Interviewer: The target is an HTH araC/xylS-type domain-containing protein from Sphingobacteriaceae.

Target sequence: MEDISTYVGMTRGNLYKKLKALTAKSPVEFIRYIRLQRASQLLQQKKMYINEVAYMVGFQDVNYFRKCFKEEFGFNPTEFAKQFNN

Starting nanobody, numbered sequentially: QVQLQESGGGLVQAGGSLRLSCTVSGRLRIFSTLGWFRQAAGKGREFVAAMEWIDGNTYHTDSVKGRFTISKDSAKNTMYLQMNSLKPEDTAVYYCAHTNSIFGVENEKLYPNWGQGTQVTVSS

The two are predicted to dock like this:
Amino acid sequence: MEDISTYVGMTRGNLYKKLKALTAKSPVEFIRYIRLQRASQLLQQKKMYINEVAYMVGFQDVNYFRKCFKEEFGFNPTEFAKQFNN
Amino acid sequence: QVQLQESGGGLVQAGGSLRLSCTVSGRLRIFSTLGWFRQAAGKGREFVAAMEWIDGNTYHTDSVKGRFTISKDSAKNTMYLQMNSLKPEDTAVYYCAHTNSIFGVENEKLYPNWGQGTQVTVSS
Repeated sequence: MEDISTYVGMTRGNLYKKLKALTAKSPVEFIRYIRLQRASQLLQQKKMYINEVAYMVGFQDVNYFRKCFKEEFGFNPTEFAKQFNN
Repeated sequence: QVQLQESGGGLVQAGGSLRLSCTVSGRLRIFSTLGWFRQAAGKGREFVAAMEWIDGNTYHTDSVKGRFTISKDSAKNTMYLQMNSLKPEDTAVYYCAHTNSIFGVENEKLYPNWGQGTQVTVSS
């Protein structure tokens, strides 16, 4: 829990609230959402290759990462990064 | 995908109050954030306030801090912006927007989903 909160820059209390709000999410799904939030942070802040971001946040398949990112944020990762001049 | 409908705009004298509503159709998710942005005539769209849907964390731009309060009614899938002590410079079209991110919420580019906007006019 503490490692996850530091990883995404959330307070421990806010992270706990998010966990409590999960009524139908499996632990695997929750971790995927956390990884996607971290990917969003990285793409907003840094110029990085999409495959590097995917692996950095814990995805093993870049194509699966692109799909999950698009489903979550409404933009594919390349489009998203361009909006932040990355 | 969510759809957003703003209401509650209108004409009000300086010092007055208005409450805007943003009703969400569709499913809000664990990391959903709803934001309020505004655009005055001839200007770019600027951030006003946002709320993380599940845990209620709120964000306000400095110029509205203490005057505007963001809140929600979860049963109605509705976010509110209570605007008090209104000034002529608050005159703008106010937009509700949605993203599934909790990072960068002040940046309009984060939001893929927008409402049509509601006009707020504050007369002197």

Designer: All structures and outcomes here are computed predictions, untested by experiment.

Interviewer: The first candidate swaps the binder's Phe103 to Val and Lys109 to Gly. In CDR3, Phe103 rests against target Val8, Gln37 and Gln41, while Lys109 hydrogen-bonds to target Gln83. Your verdict: tighter, looser or the same?

Designer: Looser, as predicted against the starting sequence. Val loses Val8 and Gln37, and Gly drops the hydrogen bond, so both smaller residues may cost grip. The start remains the parent sequence until something beats it.

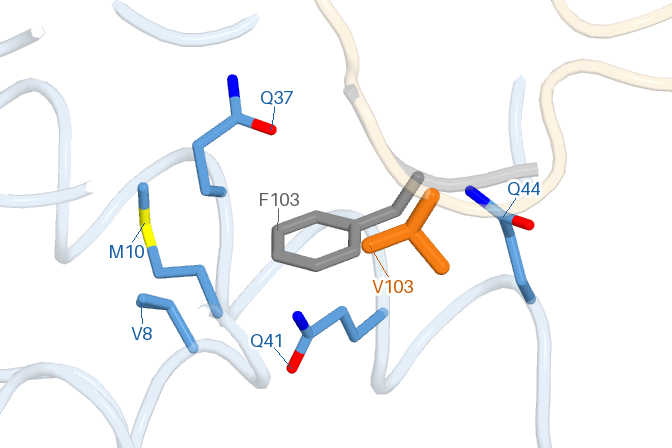
Phe103 to Val near target Val8, Gln37 and Gln41, with the old side chain gray, the new orange and the target blue. Only one of the repeated predictions is pictured each time, with dashes for its possible hydrogen bonds; only those that persist from model to model count as bonds in the text.

Interviewer: Ser101 touches target Phe73, and Leu110 target Phe80. Are Ser101 to Leu and Leu110 to Ser likely to hurt?

Designer: No, predicted binding stays about the same. Leu101 reaches both rings while Ser110 makes little contact, so one greasy side chain may replace another. Neither swap is kept.

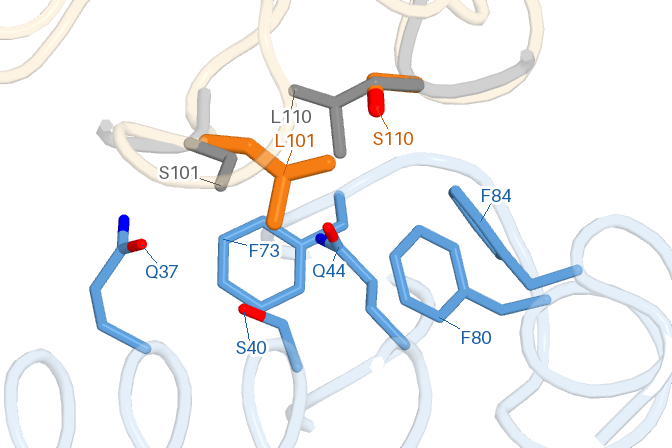
Ser101 to Leu and Leu110 to Ser, beside target Phe73 and Phe80.

Interviewer: Phe31, in CDR1, lies against target Lys18, Tyr33, Ile34 and Gln37. Do Phe31 to Ser and Phe103 to Tyr weaken the binder?

Designer: Yes, it is predicted weaker. Tyr103 keeps its contacts and adds a hydrogen bond to target Val8's backbone. Ser31 bonds to target Glu72 but retains only Tyr33 of its old partners, making lost packing the likelier cause.

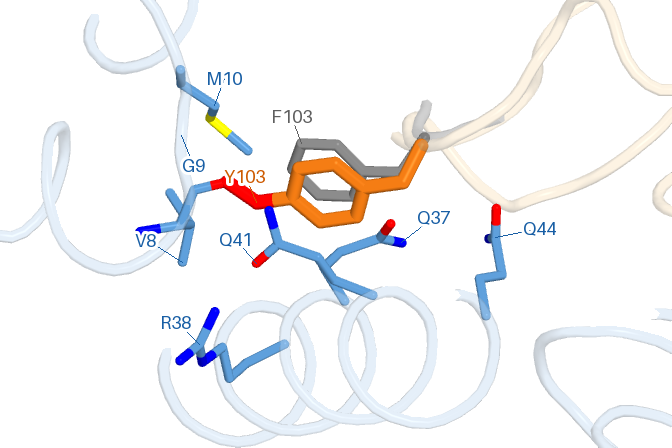
Phe103 to Tyr, with target Val8, Gln37 and Gln41.

Interviewer: Is Phe31 to Ser with Asn107 to Asp, which touches target Phe84, a weaker or stronger partner?

Designer: Weaker, the predictions suggest. Asp107 still touches Phe84, so suspicion again falls on the missing ring.

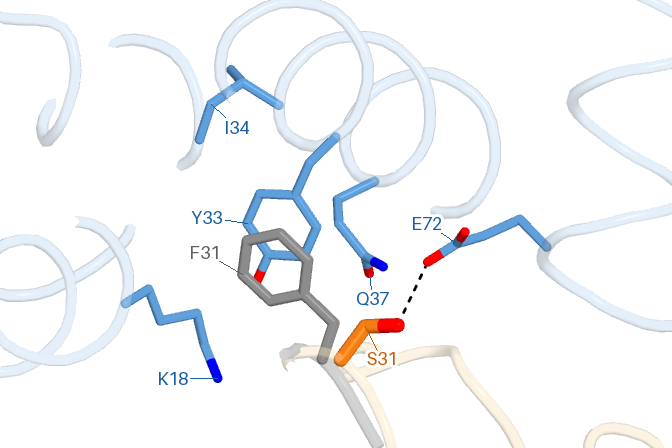
Phe31 to Ser, among target Tyr33, Ile34 and Glu72.

Interviewer: Arg29 forms a salt bridge with target Glu72 and a hydrogen bond with Tyr33; Thr99 has no steady contact. Is binding lower or higher after Arg29 to Ser and Thr99 to Val?

Designer: Predicted much lower, with no reliable placement on the target. Ser is short and uncharged, so losing the salt bridge is a plausible cause.

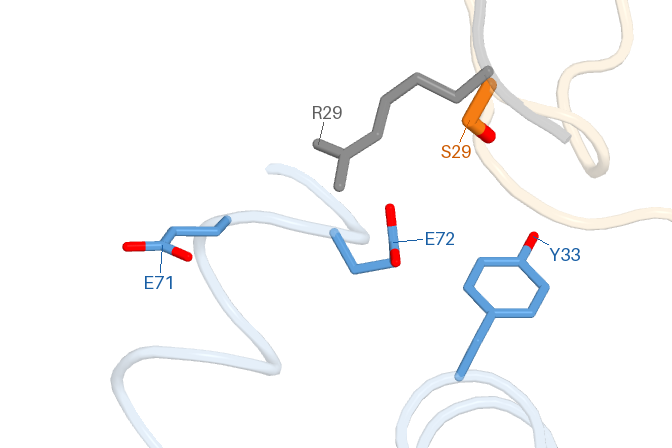
Arg29 to Ser, near target Tyr33 and Glu72.

Interviewer: Ile30 nestles against target Lys18, Leu22, Phe30 and Tyr33. Are Ile30 to Leu and its neighbor Phe31 to Trp likely to be harmful?

Designer: Yes, harm is predicted. Leu30 touches only target Ala21 and Leu22, while Trp31 gains target Phe30 but loses Gln37. Shape may matter here as well as hydrophobicity.

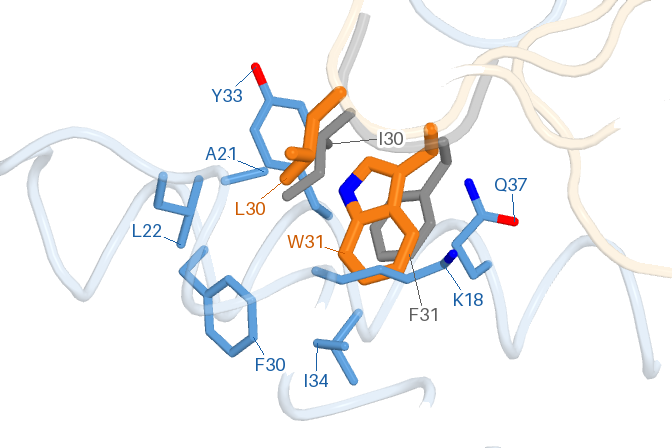
Ile30 to Leu and Phe31 to Trp, with target Leu22, Phe30 and Tyr33.

Interviewer: Your verdict on Arg29 to Ser with Ser101 to Tyr, at the target's Glu72 and Phe73?

Designer: Far looser in the prediction, and the binder's position is uncertain. Arg29 is again missing, though a bulky Tyr could also crowd the site.

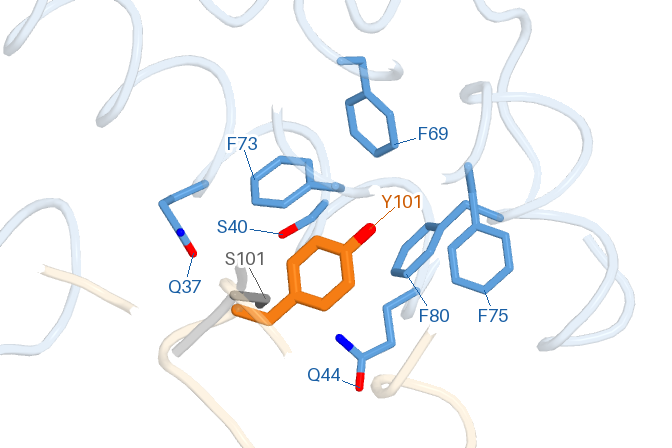
Ser101 to Tyr, near target Phe73, Phe75 and Phe80.

Interviewer: Ile102 touches target Met10 and Lys18, and its backbone bonds to Gln37. Would Ile30 to Phe and Ile102 to Phe hurt?

Designer: Yes, that is the prediction. The ring at 102 adds packing on target Tyr33 and Gln37, but the ring at 30 holds only Leu22, and binder Phe31 loses target Ile34. The extra bulk may unsettle CDR1.

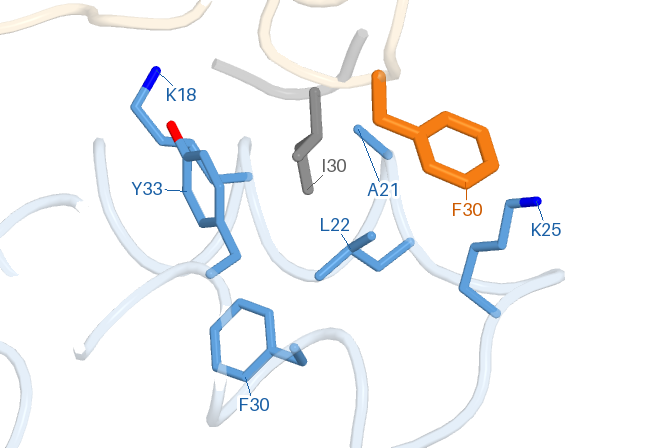
Ile30 to Phe, with target Lys18, Leu22 and Tyr33.

Interviewer: Do Arg29 to Met and Phe31 to Ile, both at contacts with target Tyr33, make a weaker binder?

Designer: Yes, predicted far weaker, with no dependable arrangement. Met is long but uncharged and Ile has no ring, so the pair may remove two anchors.

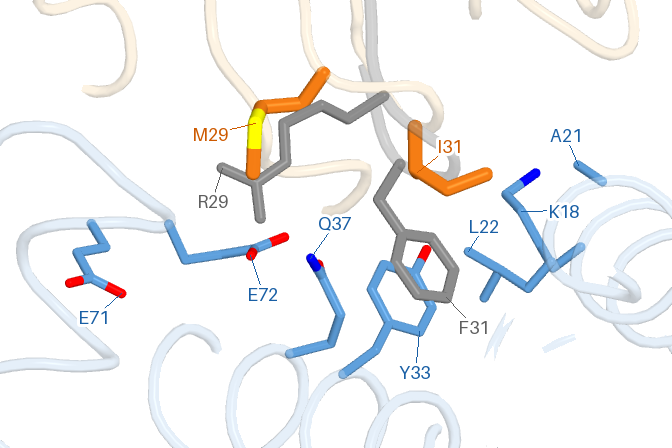
Arg29 to Met and Phe31 to Ile, near target Tyr33 and Glu72.

Interviewer: Asp55, in CDR2, touches target Lys17 and forms a salt bridge with Lys18. Is Asp55 to Trp with Phe103 to Gln weaker or stronger?

Designer: Weaker, as modelled. Trp55 finds target Met10, Leu15 and Lys18, but the salt bridges from binder positions 52 and 55 disappear. Gln103 loses target Val8 and Gln37, as Val did, which again hints that a ring helps.

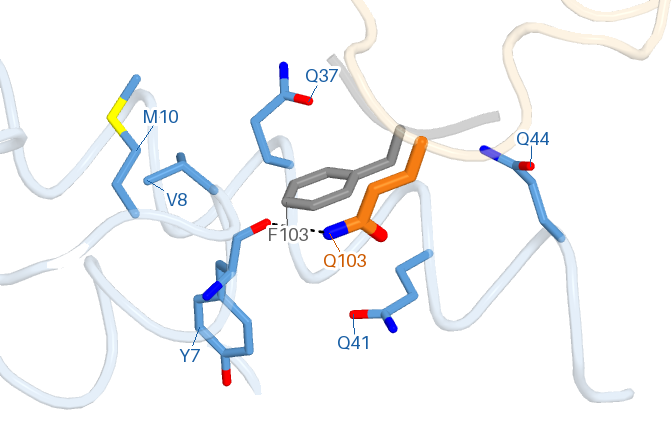
Phe103 to Gln, beside target Val8, Gln37 and Gln41.

Interviewer: Is binding lower or higher after Ile102 to Met and Leu110 to Tyr, which face target Met10 and Phe80 respectively?

Designer: Predicted lower. The complex is too uncertain for contacts to explain why.

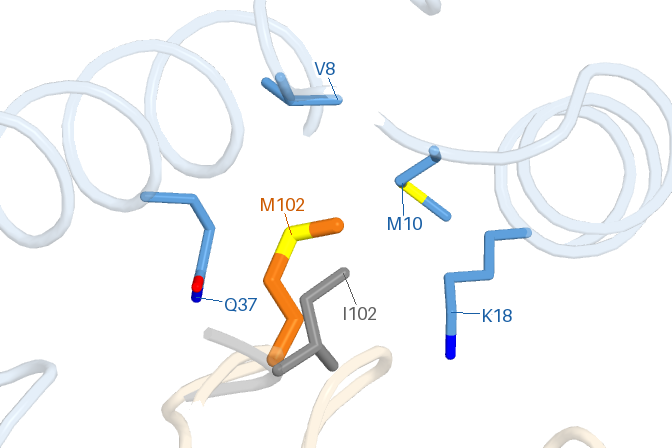
Ile102 to Met, with target Met10, Lys18 and Gln37.

Interviewer: Gly104 only grazes target Gln44, which bonds to Phe103's backbone. Are Phe103 to Ser and Gly104 to Thr harmful?

Designer: Yes, predicted harmful, and no clear placement emerges. Losing the ring or glycine's backbone freedom could be responsible.

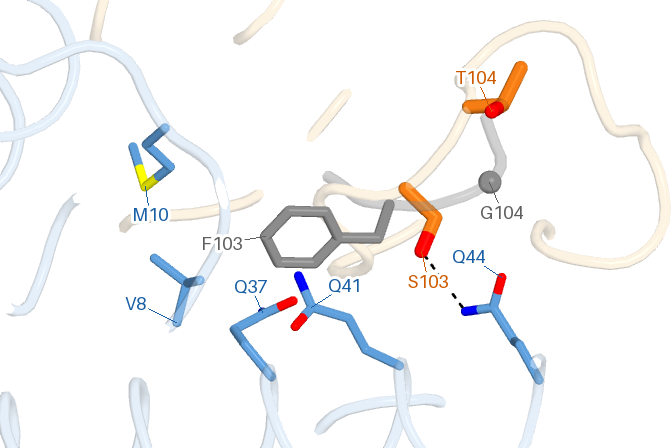
Phe103 to Ser and Gly104 to Thr, near target Gln41 and Gln44.

Interviewer: Your verdict on Asp55 to Val and Leu110 to Ile, at the contacts with target Lys18 and Phe80?

Designer: Predicted tighter, and this becomes the parent sequence. Ile110 touches both target Phe80 and Phe84, while Val55 makes little contact. The binder shifts, giving up its Lys18 salt bridges and bringing its Phe31 onto target Leu19. Better hydrophobic packing may compensate, but neither swap can be credited alone.

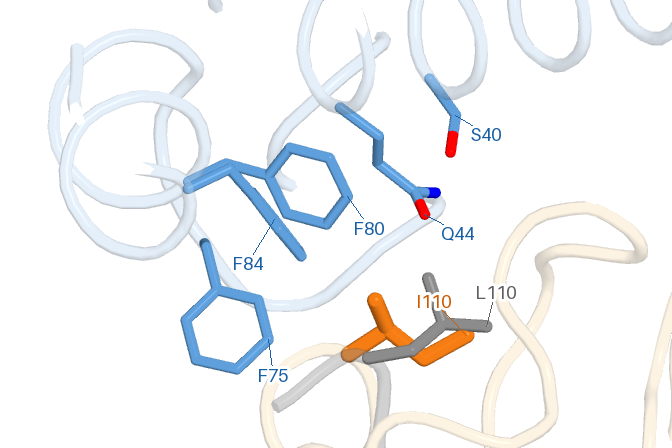
Leu110 to Ile, with target Phe80 and Phe84.

Interviewer: Arg29 still holds target Glu72, and Phe31 now touches Leu19, Tyr33, Ile34 and Gln37. Would Arg29 to Leu and Phe31 to Ala hurt?

Designer: Yes, badly, by prediction. The binder moves, Leu29 finds no steady partner and Ala31 keeps only target Tyr33. Both CDR1 anchors seem lost.

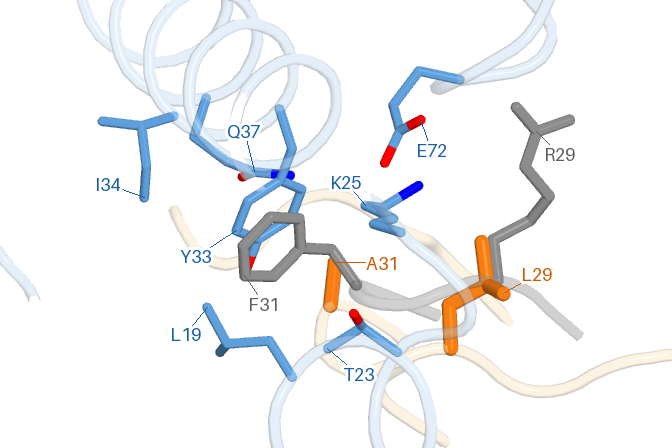
Arg29 to Leu and Phe31 to Ala, near target Tyr33, Ile34 and Glu72.

Interviewer: Tyr59 in CDR2 now hydrogen-bonds to target Tyr7, and Gly104 skims Gln44. Do Tyr59 to Phe and Gly104 to Leu weaken binding?

Designer: Yes, it is predicted far weaker, without a trustworthy placement. Phe lacks the bonding hydroxyl, and Leu may strain the loop.

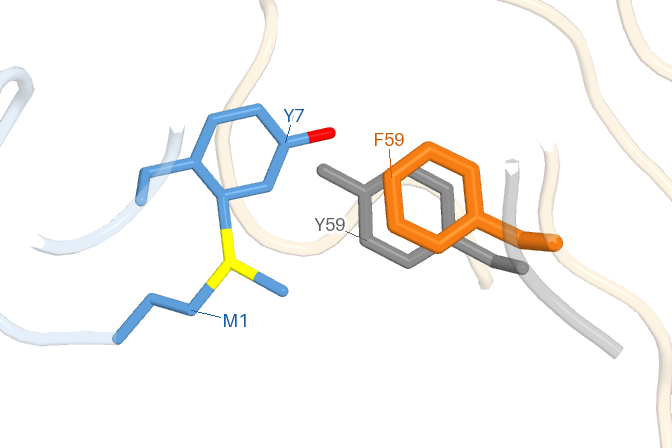
Tyr59 to Phe, beside target Met1 and Tyr7.

Interviewer: Asn100 hydrogen-bonds to target Gln37 and Glu72; Tyr111 brushes target Phe75. Is Asn100 to Arg with Tyr111 to Phe weaker or stronger?

Designer: Much weaker, the predictions say. Phe111 still hardly makes contact. Arg100 keeps its bonds and adds one to target Glu71's backbone, but binder Arg29 loses its salt bridge. Two arginines may compete around Glu72.

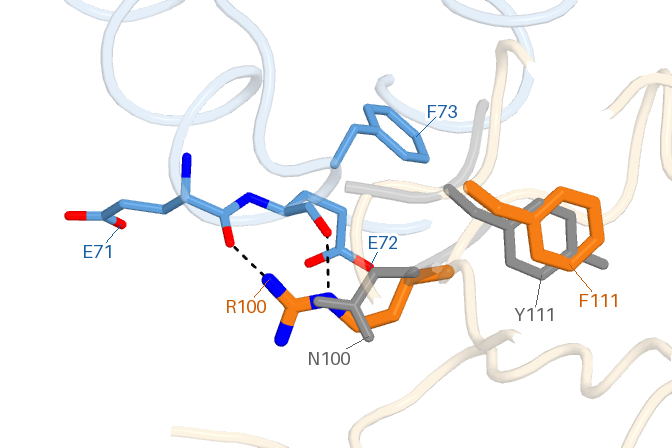
Asn100 to Arg and Tyr111 to Phe, with target Glu71, Glu72 and Phe73.

Interviewer: Glu52 now just grazes target Tyr7, and Phe103 meets target Ile4, Tyr7, Gln37 and Gln41. Is binding lower or higher after Glu52 to Gln and Phe103 to Tyr?

Designer: Predicted higher, giving a new parent sequence. Gln52 remains peripheral, and Tyr103 keeps all but Ile4. Binder Phe31 picks up Ile4, Ile54 gains target Lys18 and Ile102 packs against Gln37, though CDR1 loses other contacts. Removing an unpaired charge may help, but the contacts don't settle it.

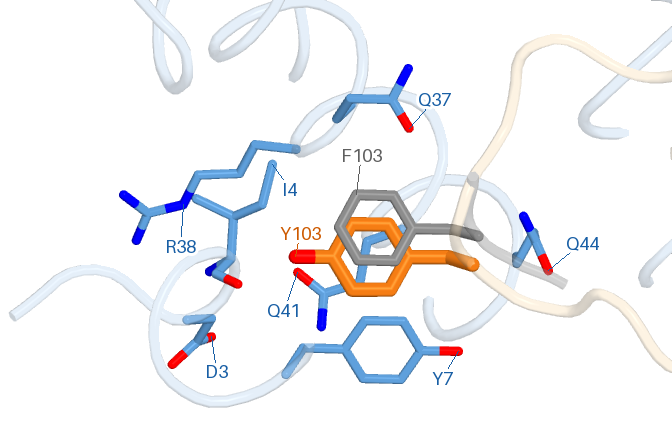
Phe103 to Tyr, among target Ile4, Tyr7 and Gln41.

Interviewer: Ile30 now touches target Lys18 and Leu19, and Tyr103 lies along Tyr7. Are Ile30 to Arg and Tyr103 to Phe harmful?

Designer: Yes, predicted harmful. Phe103 regains target Ile4, but binder Ile102 loses a backbone bond to Tyr7. Arg30 bonds to target Tyr33, yet leaves its old partners and approaches Lys25, where like charges may repel.

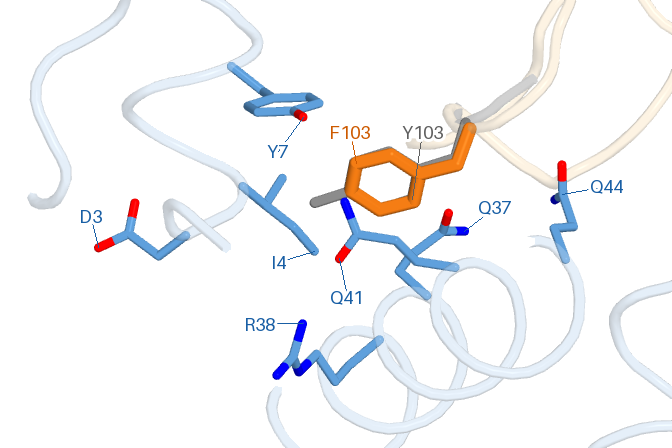
Tyr103 to Phe, with target Ile4, Tyr7 and Gln37.

Interviewer: Which design is best overall?

Designer: The one carrying Glu52 to Gln, Asp55 to Val, Phe103 to Tyr and Leu110 to Ile. Its predicted binding is far better than the start's, with moderate confidence in the interface.

Final sequence: QVQLQESGGGLVQAGGSLRLSCTVSGRLRIFSTLGWFRQAAGKGREFVAAMQWIVGNTYHTDSVKGRFTISKDSAKNTMYLQMNSLKPEDTAVYYCAHTNSIYGVENEKIYPNWGQGTQVTVSS

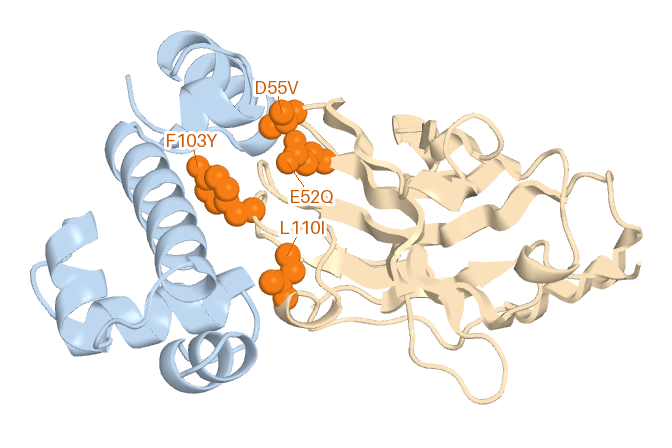
The final complex, with the target pale blue, the binder pale orange and the changed side chains as orange spheres.

Interviewer: What does this target want from a binder?

Designer: In CDR1, the predictions favor Arg29 paired with target Glu72, a compact Ile30 against Lys18 and Leu19, and Phe31 against Tyr33, Ile34 and Gln37. In CDR2 they favor uncharged residues at 52 and 55, and keeping Tyr59.

In CDR3 they favor Asn100 and Ile102 making backbone bonds to target Gln37, an aromatic at 103 along Tyr7 and Gln41, a flexible Gly104, and Ile110 against Phe80 and Phe84.

They argue against removing Arg29's charge, shrinking 31 or 103, enlarging 30 or 104, and adding arginine near target Glu72 or Lys25. Because swaps come in pairs, each single-position preference remains an inference.